Mutating a nanobody against methionine--tRNA ligase

The target is methionine--tRNA ligase, possibly a single domain of it: MEVSFEDFKKMDIRVGKIIKVEEPEGSKTMLKMTVDFGNEQRIAMAGLKNYYKPEDFIDKKFVFILNLERKKFLGIESECMILAADNEKGDVVLIRPEKEIEVGSRIR

The starting nanobody, numbered sequentially like the target and not by an antibody scheme: QVQLVESGGGLVQPRGSLRLSCAASGFDSRFWTWSWYRQAPGKEREMVSTIIRKDGSTNYSDSVKGRFTISRDNAKNTVYLHMNSLKPEDTAVYYCNAVSLNLDPWGQGTQVTVSS

The two are predicted to dock like this:
């Protein structure tokens, strides 16, 4: 099924830098990440604890969608979502800019 | 819609066994981690076991190690909790949870009662 370019443009997808990673009490699966977009910071919750370590994230840039309907995990509101690819083998791979680019840069 | 449905709970004698099932439906998902939790009356919900999709590795709380086994059937999109050597202290509502990025559905729970 095709989507229009106008529908694609509605998604607010940006490069963000992860500046803090926490493991919330009471969860064996969720990470709480503080993400810097330049002019704002947001919390991203993600079920990545068993796949990645905090050092895999800190001070690195990844791709995030900022305008999904917000959900709470463990009472914590997730304000953006990191993008990842997965496959049938169980791999979970994060998406990063191919070259250095400014924090907050829009994916178009 | 993402739905998890638990089944297999019931009343059992001490030292007995039960198998709980958690079936996923209504979604095109490769959940990355499955978990069982339980909550006894008047207590906080606690983790019982986890299984990771990538390598099938498992984790268990100290209170159930050696007695409970988590397993997964990919063909049926179902996760199991095999409970052996049950004790009255295992009486609780058991909940299934599955996670990916921003999906963490929970089942409605299935009651396990071990007679005292």

Every structure here, and every gain, loss or lack of change, is a computed estimate rather than a measurement.

1. What happens with leucine in place of the binder's Ile52 and glutamate in place of Asp104? The pair is predicted to destabilize the complex greatly, and the starting sequence remains the working design. Ile52 in CDR2 rests against target Asn50 and Tyr51, and Asp104 in CDR3 against target Phe73. The variant has no reliable pose, so the fault cannot be traced to either the altered branching or the longer acid.

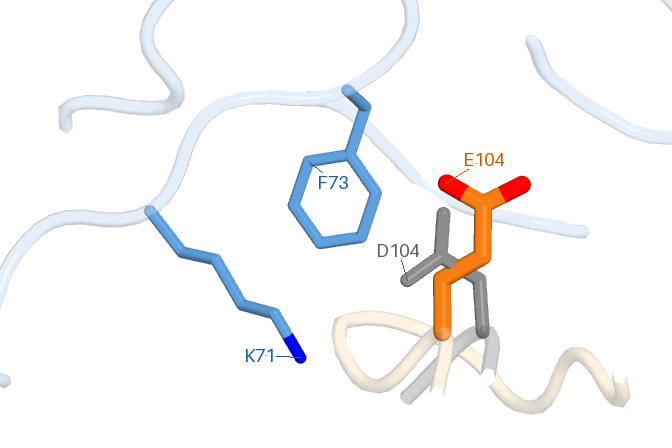
Glutamate in place of Asp104 near target Lys71 and Phe73, with the old side chain gray, the new one orange and target residues blue. Only one of the repeated predictions is pictured each time, with dashes for its possible hydrogen bonds; the text counts only contacts that most of the models share.

2. How does the binder fare with aspartate in place of Ser35 and threonine in place of Arg53? The pair is predicted to be neutral and is not kept. Position 35 in CDR1 only grazes target Thr29 with either residue. Threonine gives up Arg53's packing against target Gly90, and the binder's Arg30 loses some contacts, apparently at little cost.

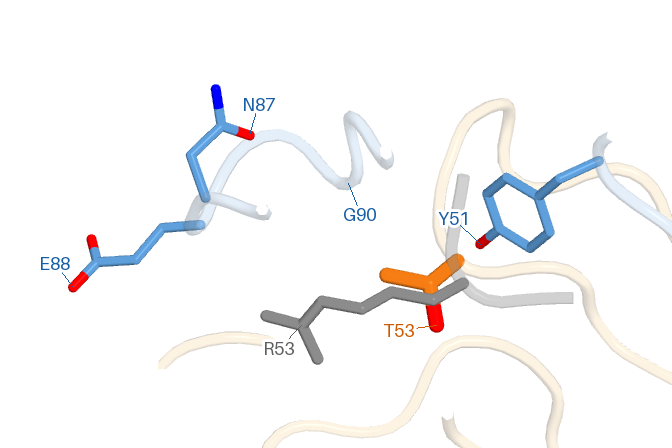
Threonine in place of Arg53, with target Tyr51, Asn87, Glu88 and Gly90.

3. What follows from aspartate in place of Lys54 and asparagine in place of Leu101? Predicted affinity decreases sharply, no dependable pose emerges, and both are dropped. Lys54 in CDR2 lies against target Tyr51 and Gly90, while Leu101 in CDR3 meets target Met81 and Ile82. Reversing a charge could be costly, as could putting a polar amide on a hydrophobic patch.

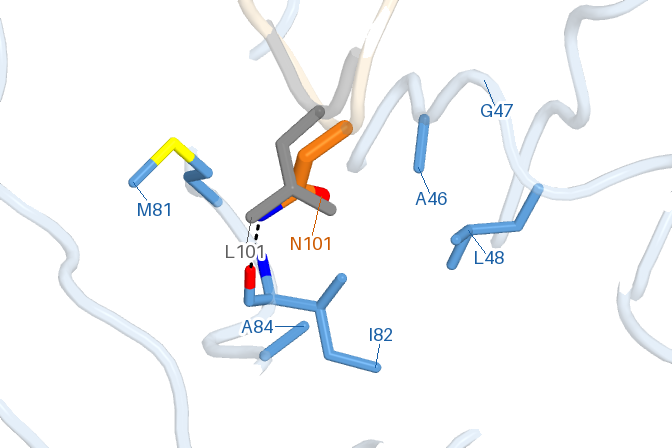
Asparagine in place of Leu101, with target Gly47, Leu48, Met81, Ile82 and Ala84.

4. What about glutamate in place of Arg30 and tyrosine in place of Leu101? These mutations are predicted to impair binding severely and are discarded. Arg30 in CDR1 forms a salt bridge with target Asp86 and lies beside target Glu88, acids that might repel a glutamate. Tyrosine may also be too bulky for the leucine's site, but without a credible pose neither idea can be checked.

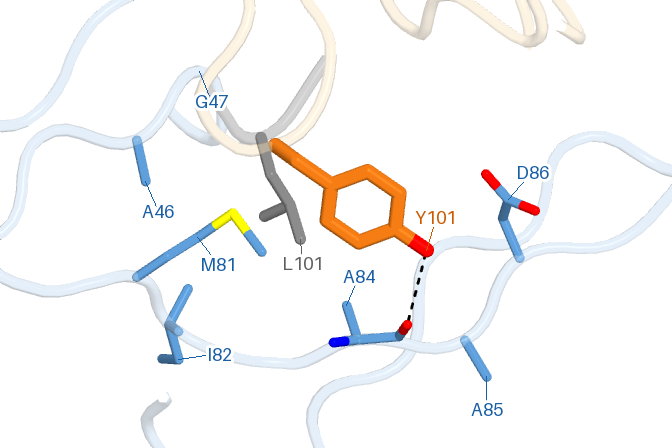
Tyrosine in place of Leu101, with target Gly47, Met81, Ile82 and Ala84.

5. What is the effect of histidine in place of Arg30 and valine in place of Leu103? Predicted affinity is essentially unchanged, and the working design stays. Histidine trades the salt bridge for hydrogen bonds to target Asp86 and Glu88, suggesting that a full positive charge is dispensable here. Position 103 in CDR3 merely brushes target Lys71 before and after.

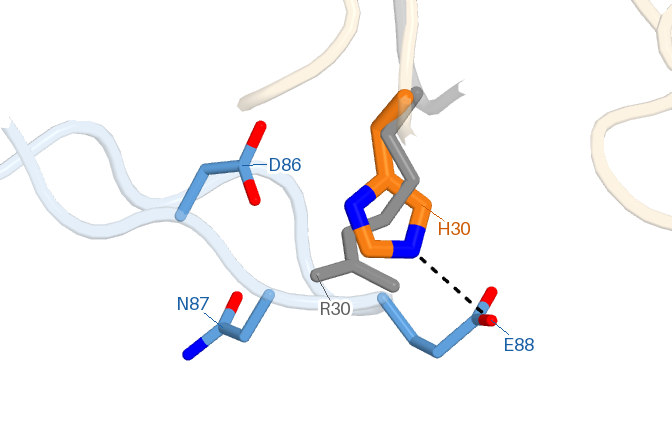
Histidine in place of Arg30, with target Asp86, Asn87 and Glu88.

6. What does tyrosine in place of Arg30 do? The modelled interface improves, and this becomes the working design. The salt bridge and hydrogen bond to target Asp86 disappear, but the ring lies against target Asn87 and Glu88, and the binder's Trp32 gains contact with target Gly47. A broad ring may suit this loop better than a flexible, charged side chain.

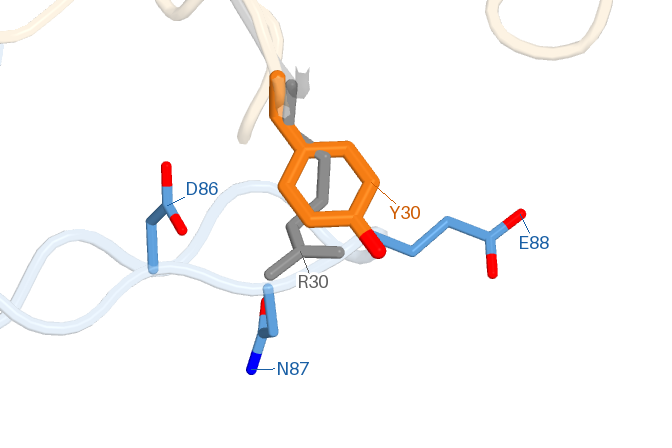
Tyrosine in place of Arg30, with target Asp86, Asn87 and Glu88.

7. How does the complex respond to tyrosine in place of Trp32 and asparagine in place of Ser100? The pair is predicted to stabilize it, and both are carried forward. Tyr32 in CDR1 retains the packing against target Leu48, Tyr51, Asp86 and Val92 and the hydrogen bonds to Tyr51 and Asp86, though it leaves Gly47. Asn100 forms a backbone hydrogen bond with target Gly47, which Ser100 only skims in the preceding design.

Nearby, the binder's Val99 reaches target Met30, and Leu101 exchanges target Ile82 for Leu48 and Ala84. CDR3 seems to settle more snugly, though neither mutation can be credited alone.

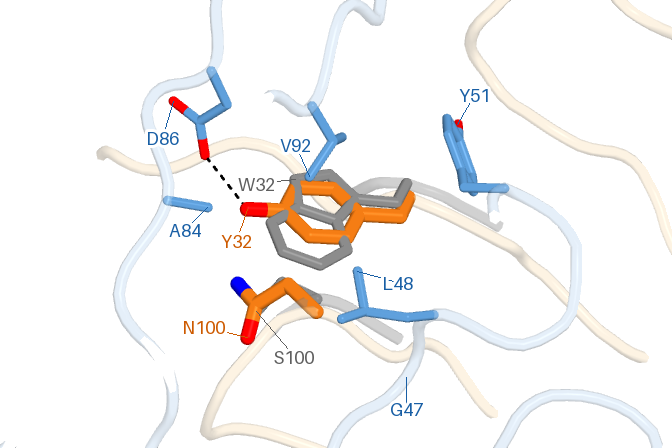
Tyrosine in place of Trp32 and asparagine in place of Ser100, with target Gly47, Leu48, Tyr51, Asp86 and Val92.

8. What comes of histidine in place of Tyr30 and tryptophan in place of Tyr32? The modelled interface deteriorates markedly, so both tyrosines stay. Histidine makes only glancing contact with target Asn87 and Glu88, and the binder's Val99 loses target Met30. Tryptophan preserves the contacts of Tyr32, and the binder's Arg53 even gains a salt bridge to target Glu88. These changes only partly explain so large a drop.

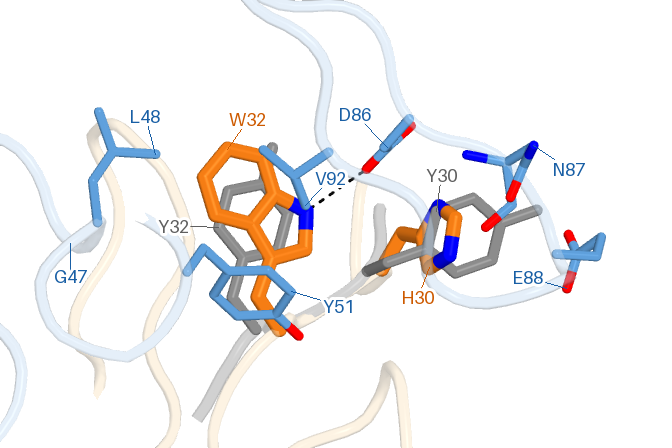
Histidine in place of Tyr30 and tryptophan in place of Tyr32, with target Leu48, Tyr51, Asp86, Asn87 and Glu88.

9. What results from valine in place of Ile52 and glycine in place of Asn102? Predicted affinity increases, and both join the working design. Valine holds the same contacts with target Asn50 and Tyr51, while glycine in CDR3 gives up packing against target Met81. The contacts do not explain the gain, although glycine might let the loop bend more comfortably.

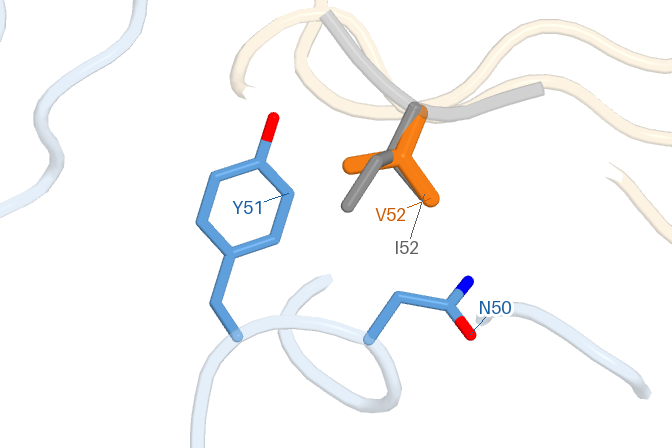
Valine in place of Ile52, with target Asn50 and Tyr51.

10. How do arginine in place of Tyr32 and asparagine in place of Ser35 perform? They are predicted to be strongly deleterious and are set aside, with no trustworthy pose. Ser35 hardly meets the target, so suspicion falls on position 32. Arginine could pair with target Asp86 but may be a poor substitute for a ring among target Leu48, Tyr51 and Val92.

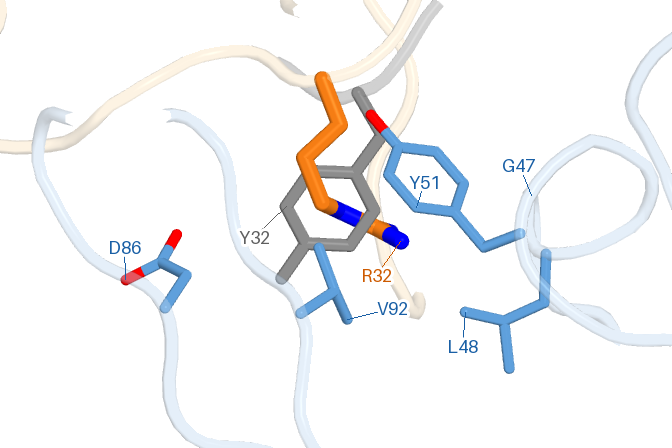
Arginine in place of Tyr32, with target Leu48, Tyr51, Asp86 and Val92.

11. What happens with alanine in place of Tyr32 and valine in place of Thr33? Predicted affinity falls steeply, and neither is retained. Alanine removes the ring and its hydroxyl, while valine cannot make Thr33's hydrogen bond to target Asn50. The lost ring is plausibly the greater problem, but the variant yields no convincing pose to examine.

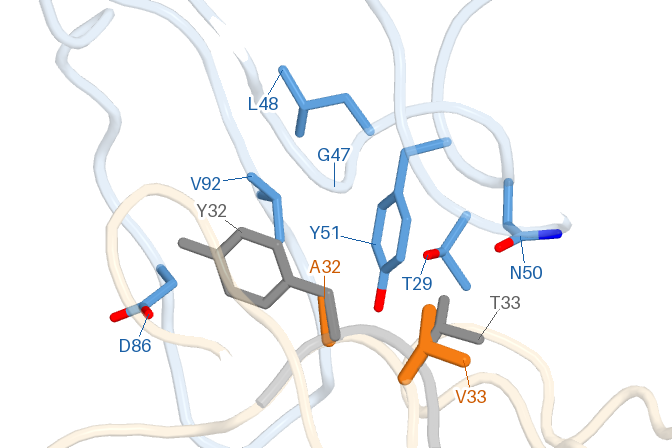
Alanine in place of Tyr32 and valine in place of Thr33, with target Thr29, Leu48, Asn50, Tyr51 and Asp86.

12. What is the effect of arginine in place of Tyr30 and asparagine in place of Gly102? The pair is predicted to destabilize the complex greatly and is dropped. Tyr30's ring and its hydrogen bond to the backbone of target Glu88 are removed, along with glycine's flexibility, and no reliable pose remains. Both incoming residues belong to the starting design, which suggests that their effect depends on the rest of the binder.

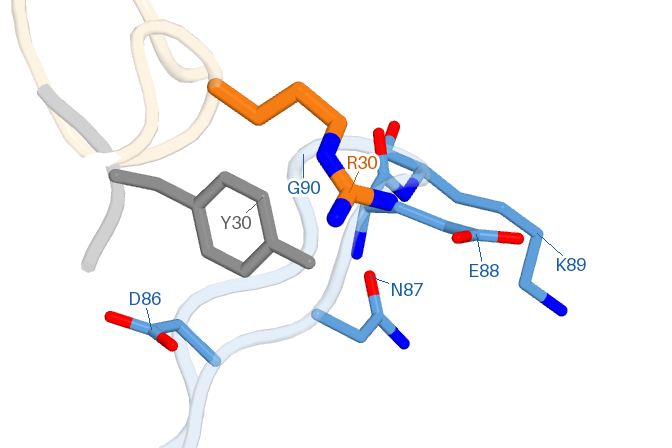
Arginine in place of Tyr30, overlaid on the working design's pose, with target Asp86, Asn87 and Glu88.

13. How does the binder fare with leucine in place of Val52 and glutamate in place of Lys54? The modelled interface deteriorates badly, and the working design stands. Lys54 by now forms a salt bridge with target Asp91, which glutamate would be expected to repel. Leucine may also fit poorly against target Asn50 and Tyr51. As in trials 1 and 3, the pose is uncertain and neither change is isolated.

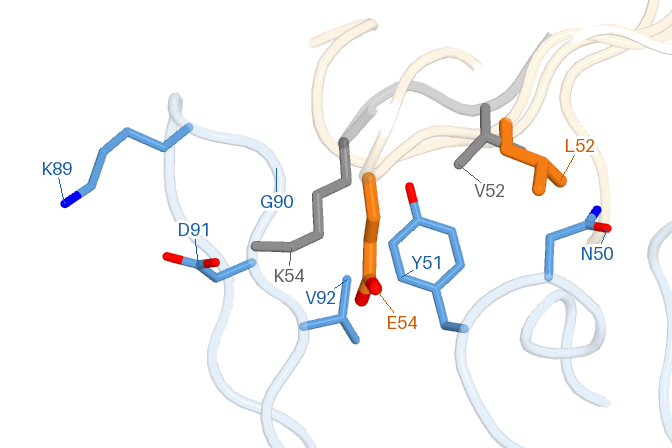
Leucine in place of Val52 and glutamate in place of Lys54, overlaid on the working design's pose, with target Asn50, Tyr51, Gly90 and Asp91.

14. What about tyrosine in place of Val99 and histidine in place of Asn100? They are predicted to impair binding severely and are not kept. Val99 nestles against target Thr29, Met30 and Gly47, beside the backbone hydrogen bond from Asn100 to Gly47. Bulky rings might crowd this close approach, though there is no dependable pose to show it.

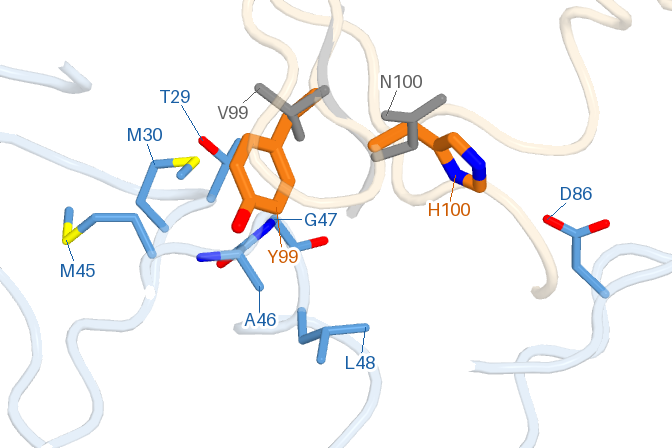
Tyrosine in place of Val99 and histidine in place of Asn100, overlaid on the working design's pose, with target Thr29, Met30 and Gly47.

15. What does phenylalanine in place of Asp104 do? Predicted affinity decreases sharply, so aspartate stays. The ring sacrifices a salt bridge to target Lys71 and packs against target Met30, Lys71, Lys72, Phe73 and Ser78, but the whole binder shifts. Its Tyr30 loses target Asn87, and its Tyr32 loses target Leu48 and the backbone hydrogen bond to Tyr51. In this sequence, the new packing seems to come at the expense of CDR1.

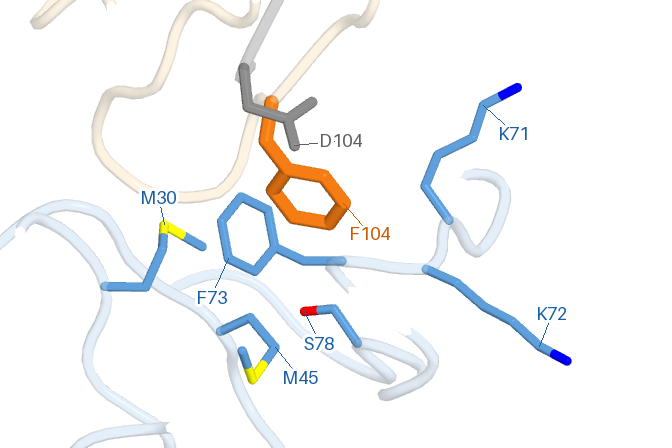
Phenylalanine in place of Asp104, with target Met30, Lys71, Lys72, Phe73 and Ser78.

16. What follows from lysine in place of Tyr32 and asparagine in place of Gly102? The pair is predicted to be highly deleterious and is discarded. Lysine forms a salt bridge with target Asp86 but loses target Leu48, while Asn102 regains target Met81. The binder's Met47 and Val99 lose target Lys28 and Met30, respectively. A charge pair apparently does not make up for the ring, although Asn102 may share the blame.

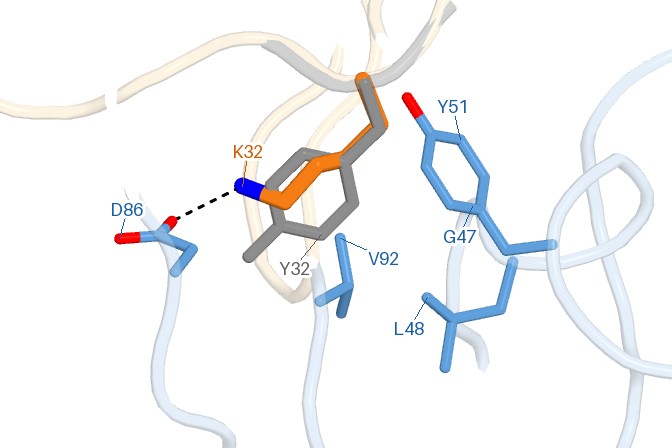
Lysine in place of Tyr32, with target Leu48, Tyr51, Asp86 and Val92.

17. What comes of threonine in place of Asn100? It is predicted to be neutral, and asparagine is retained. Both residues hydrogen-bond to target Gly47 backbone to backbone, which probably explains why one modest polar side chain can stand in for another.

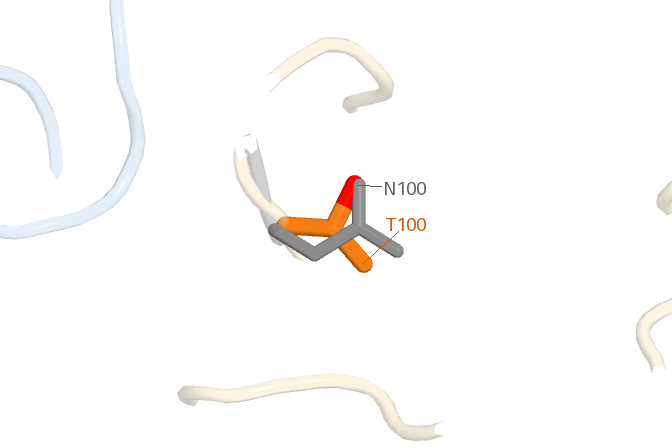
Threonine in place of Asn100, with no target residue near enough to be drawn.

18. How does the complex respond to serine in place of Thr33 and phenylalanine in place of Asp104? Together they are predicted to improve binding, and both enter the working design. Serine stays against target Thr29 but loses the hydrogen bond to Asn50. Phenylalanine replaces the salt bridge with packing against target Met30, Met45, Lys71, Phe73 and Ser78. The binder's Tyr37, Thr50 and Trp106 gain contacts with target Gly26, Thr29 and Phe73, respectively, while its Arg53 and Val99 lose target Gly90 and Thr29.

Only Ser33 distinguishes this variant from that of trial 15. The smaller residue may let the binder seat Phe104 without dislodging Tyr32, but serine is not tested alone.

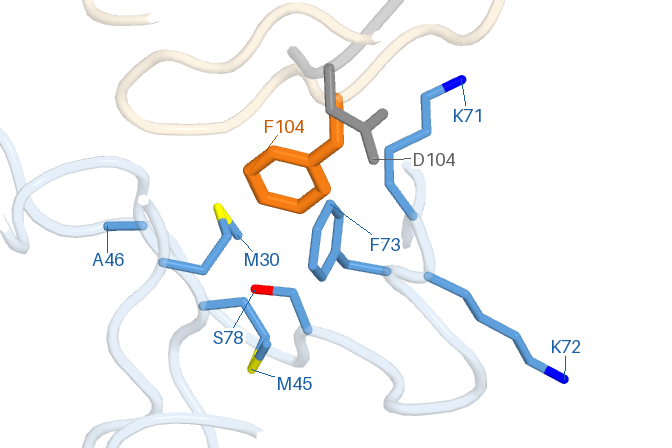
Phenylalanine in place of Asp104, with target Met30, Met45, Lys71, Phe73 and Ser78.

19. What results from glycine in place of Tyr30 and isoleucine in place of Leu101? Predicted affinity decreases, and neither is kept. Glycine makes no lasting contact where tyrosine lies along target Asp86, Asn87 and Glu88. Isoleucine keeps target Leu48, Met81 and Ala84 and adds Ile82, so the missing ring is the likelier cause.

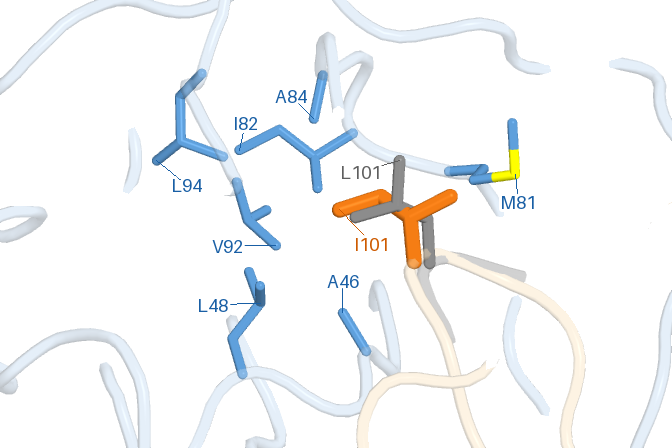
Isoleucine in place of Leu101, with target Leu48, Met81, Ile82 and Ala84.

The best design overall comes from trial 18 and carries Tyr30, Tyr32, Ser33, Val52, Asn100, Gly102 and Phe104. Its interface is modelled with confidence, and it is predicted to bind far better than the starting nanobody.

Its sequence: QVQLVESGGGLVQPRGSLRLSCAASGFDSYFYSWSWYRQAPGKEREMVSTIVRKDGSTNYSDSVKGRFTISRDNAKNTVYLHMNSLKPEDTAVYYCNAVNLGLFPWGQGTQVTVSS

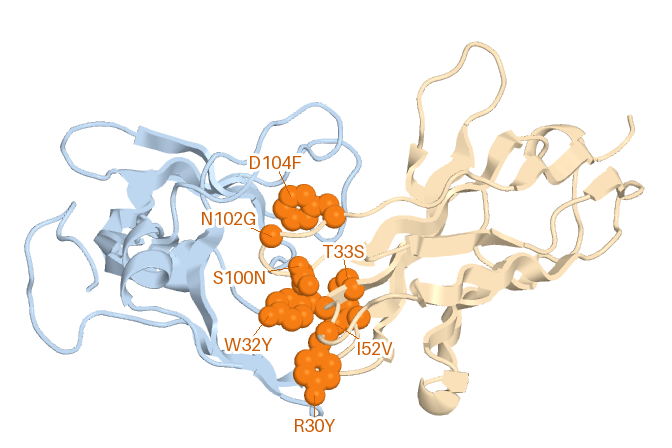
The final complex, with the target pale blue, the binder pale orange and the side chains that differ from the start as orange spheres.

Against this target, the predictions favor tyrosines at binder positions 30 and 32, the first along the target's Asp86 to Glu88 stretch and the second among its Leu48, Tyr51 and Val92, hydrogen-bonded to Asp86. In CDR2 they favor a compact valine at 52 against target Asn50 and Tyr51, and lysine at 54 near target Asp91. In CDR3 they favor valine at 99, asparagine or threonine at 100 with its backbone bonded to target Gly47, an aliphatic residue at 101 against target Leu48, Met81 and Ala84, and glycine at 102. Phenylalanine at 104, beside target Met30, Met45 and Phe73, is favored only in company with Ser33.

The predictions argue against removing the ring at 32 or, once installed, at 30, and against acids at 30 or 54, leucine at 52, rings at 99 to 101 and asparagine at 101. Each of these is seen only alongside another mutation, so the individual warnings remain inferences.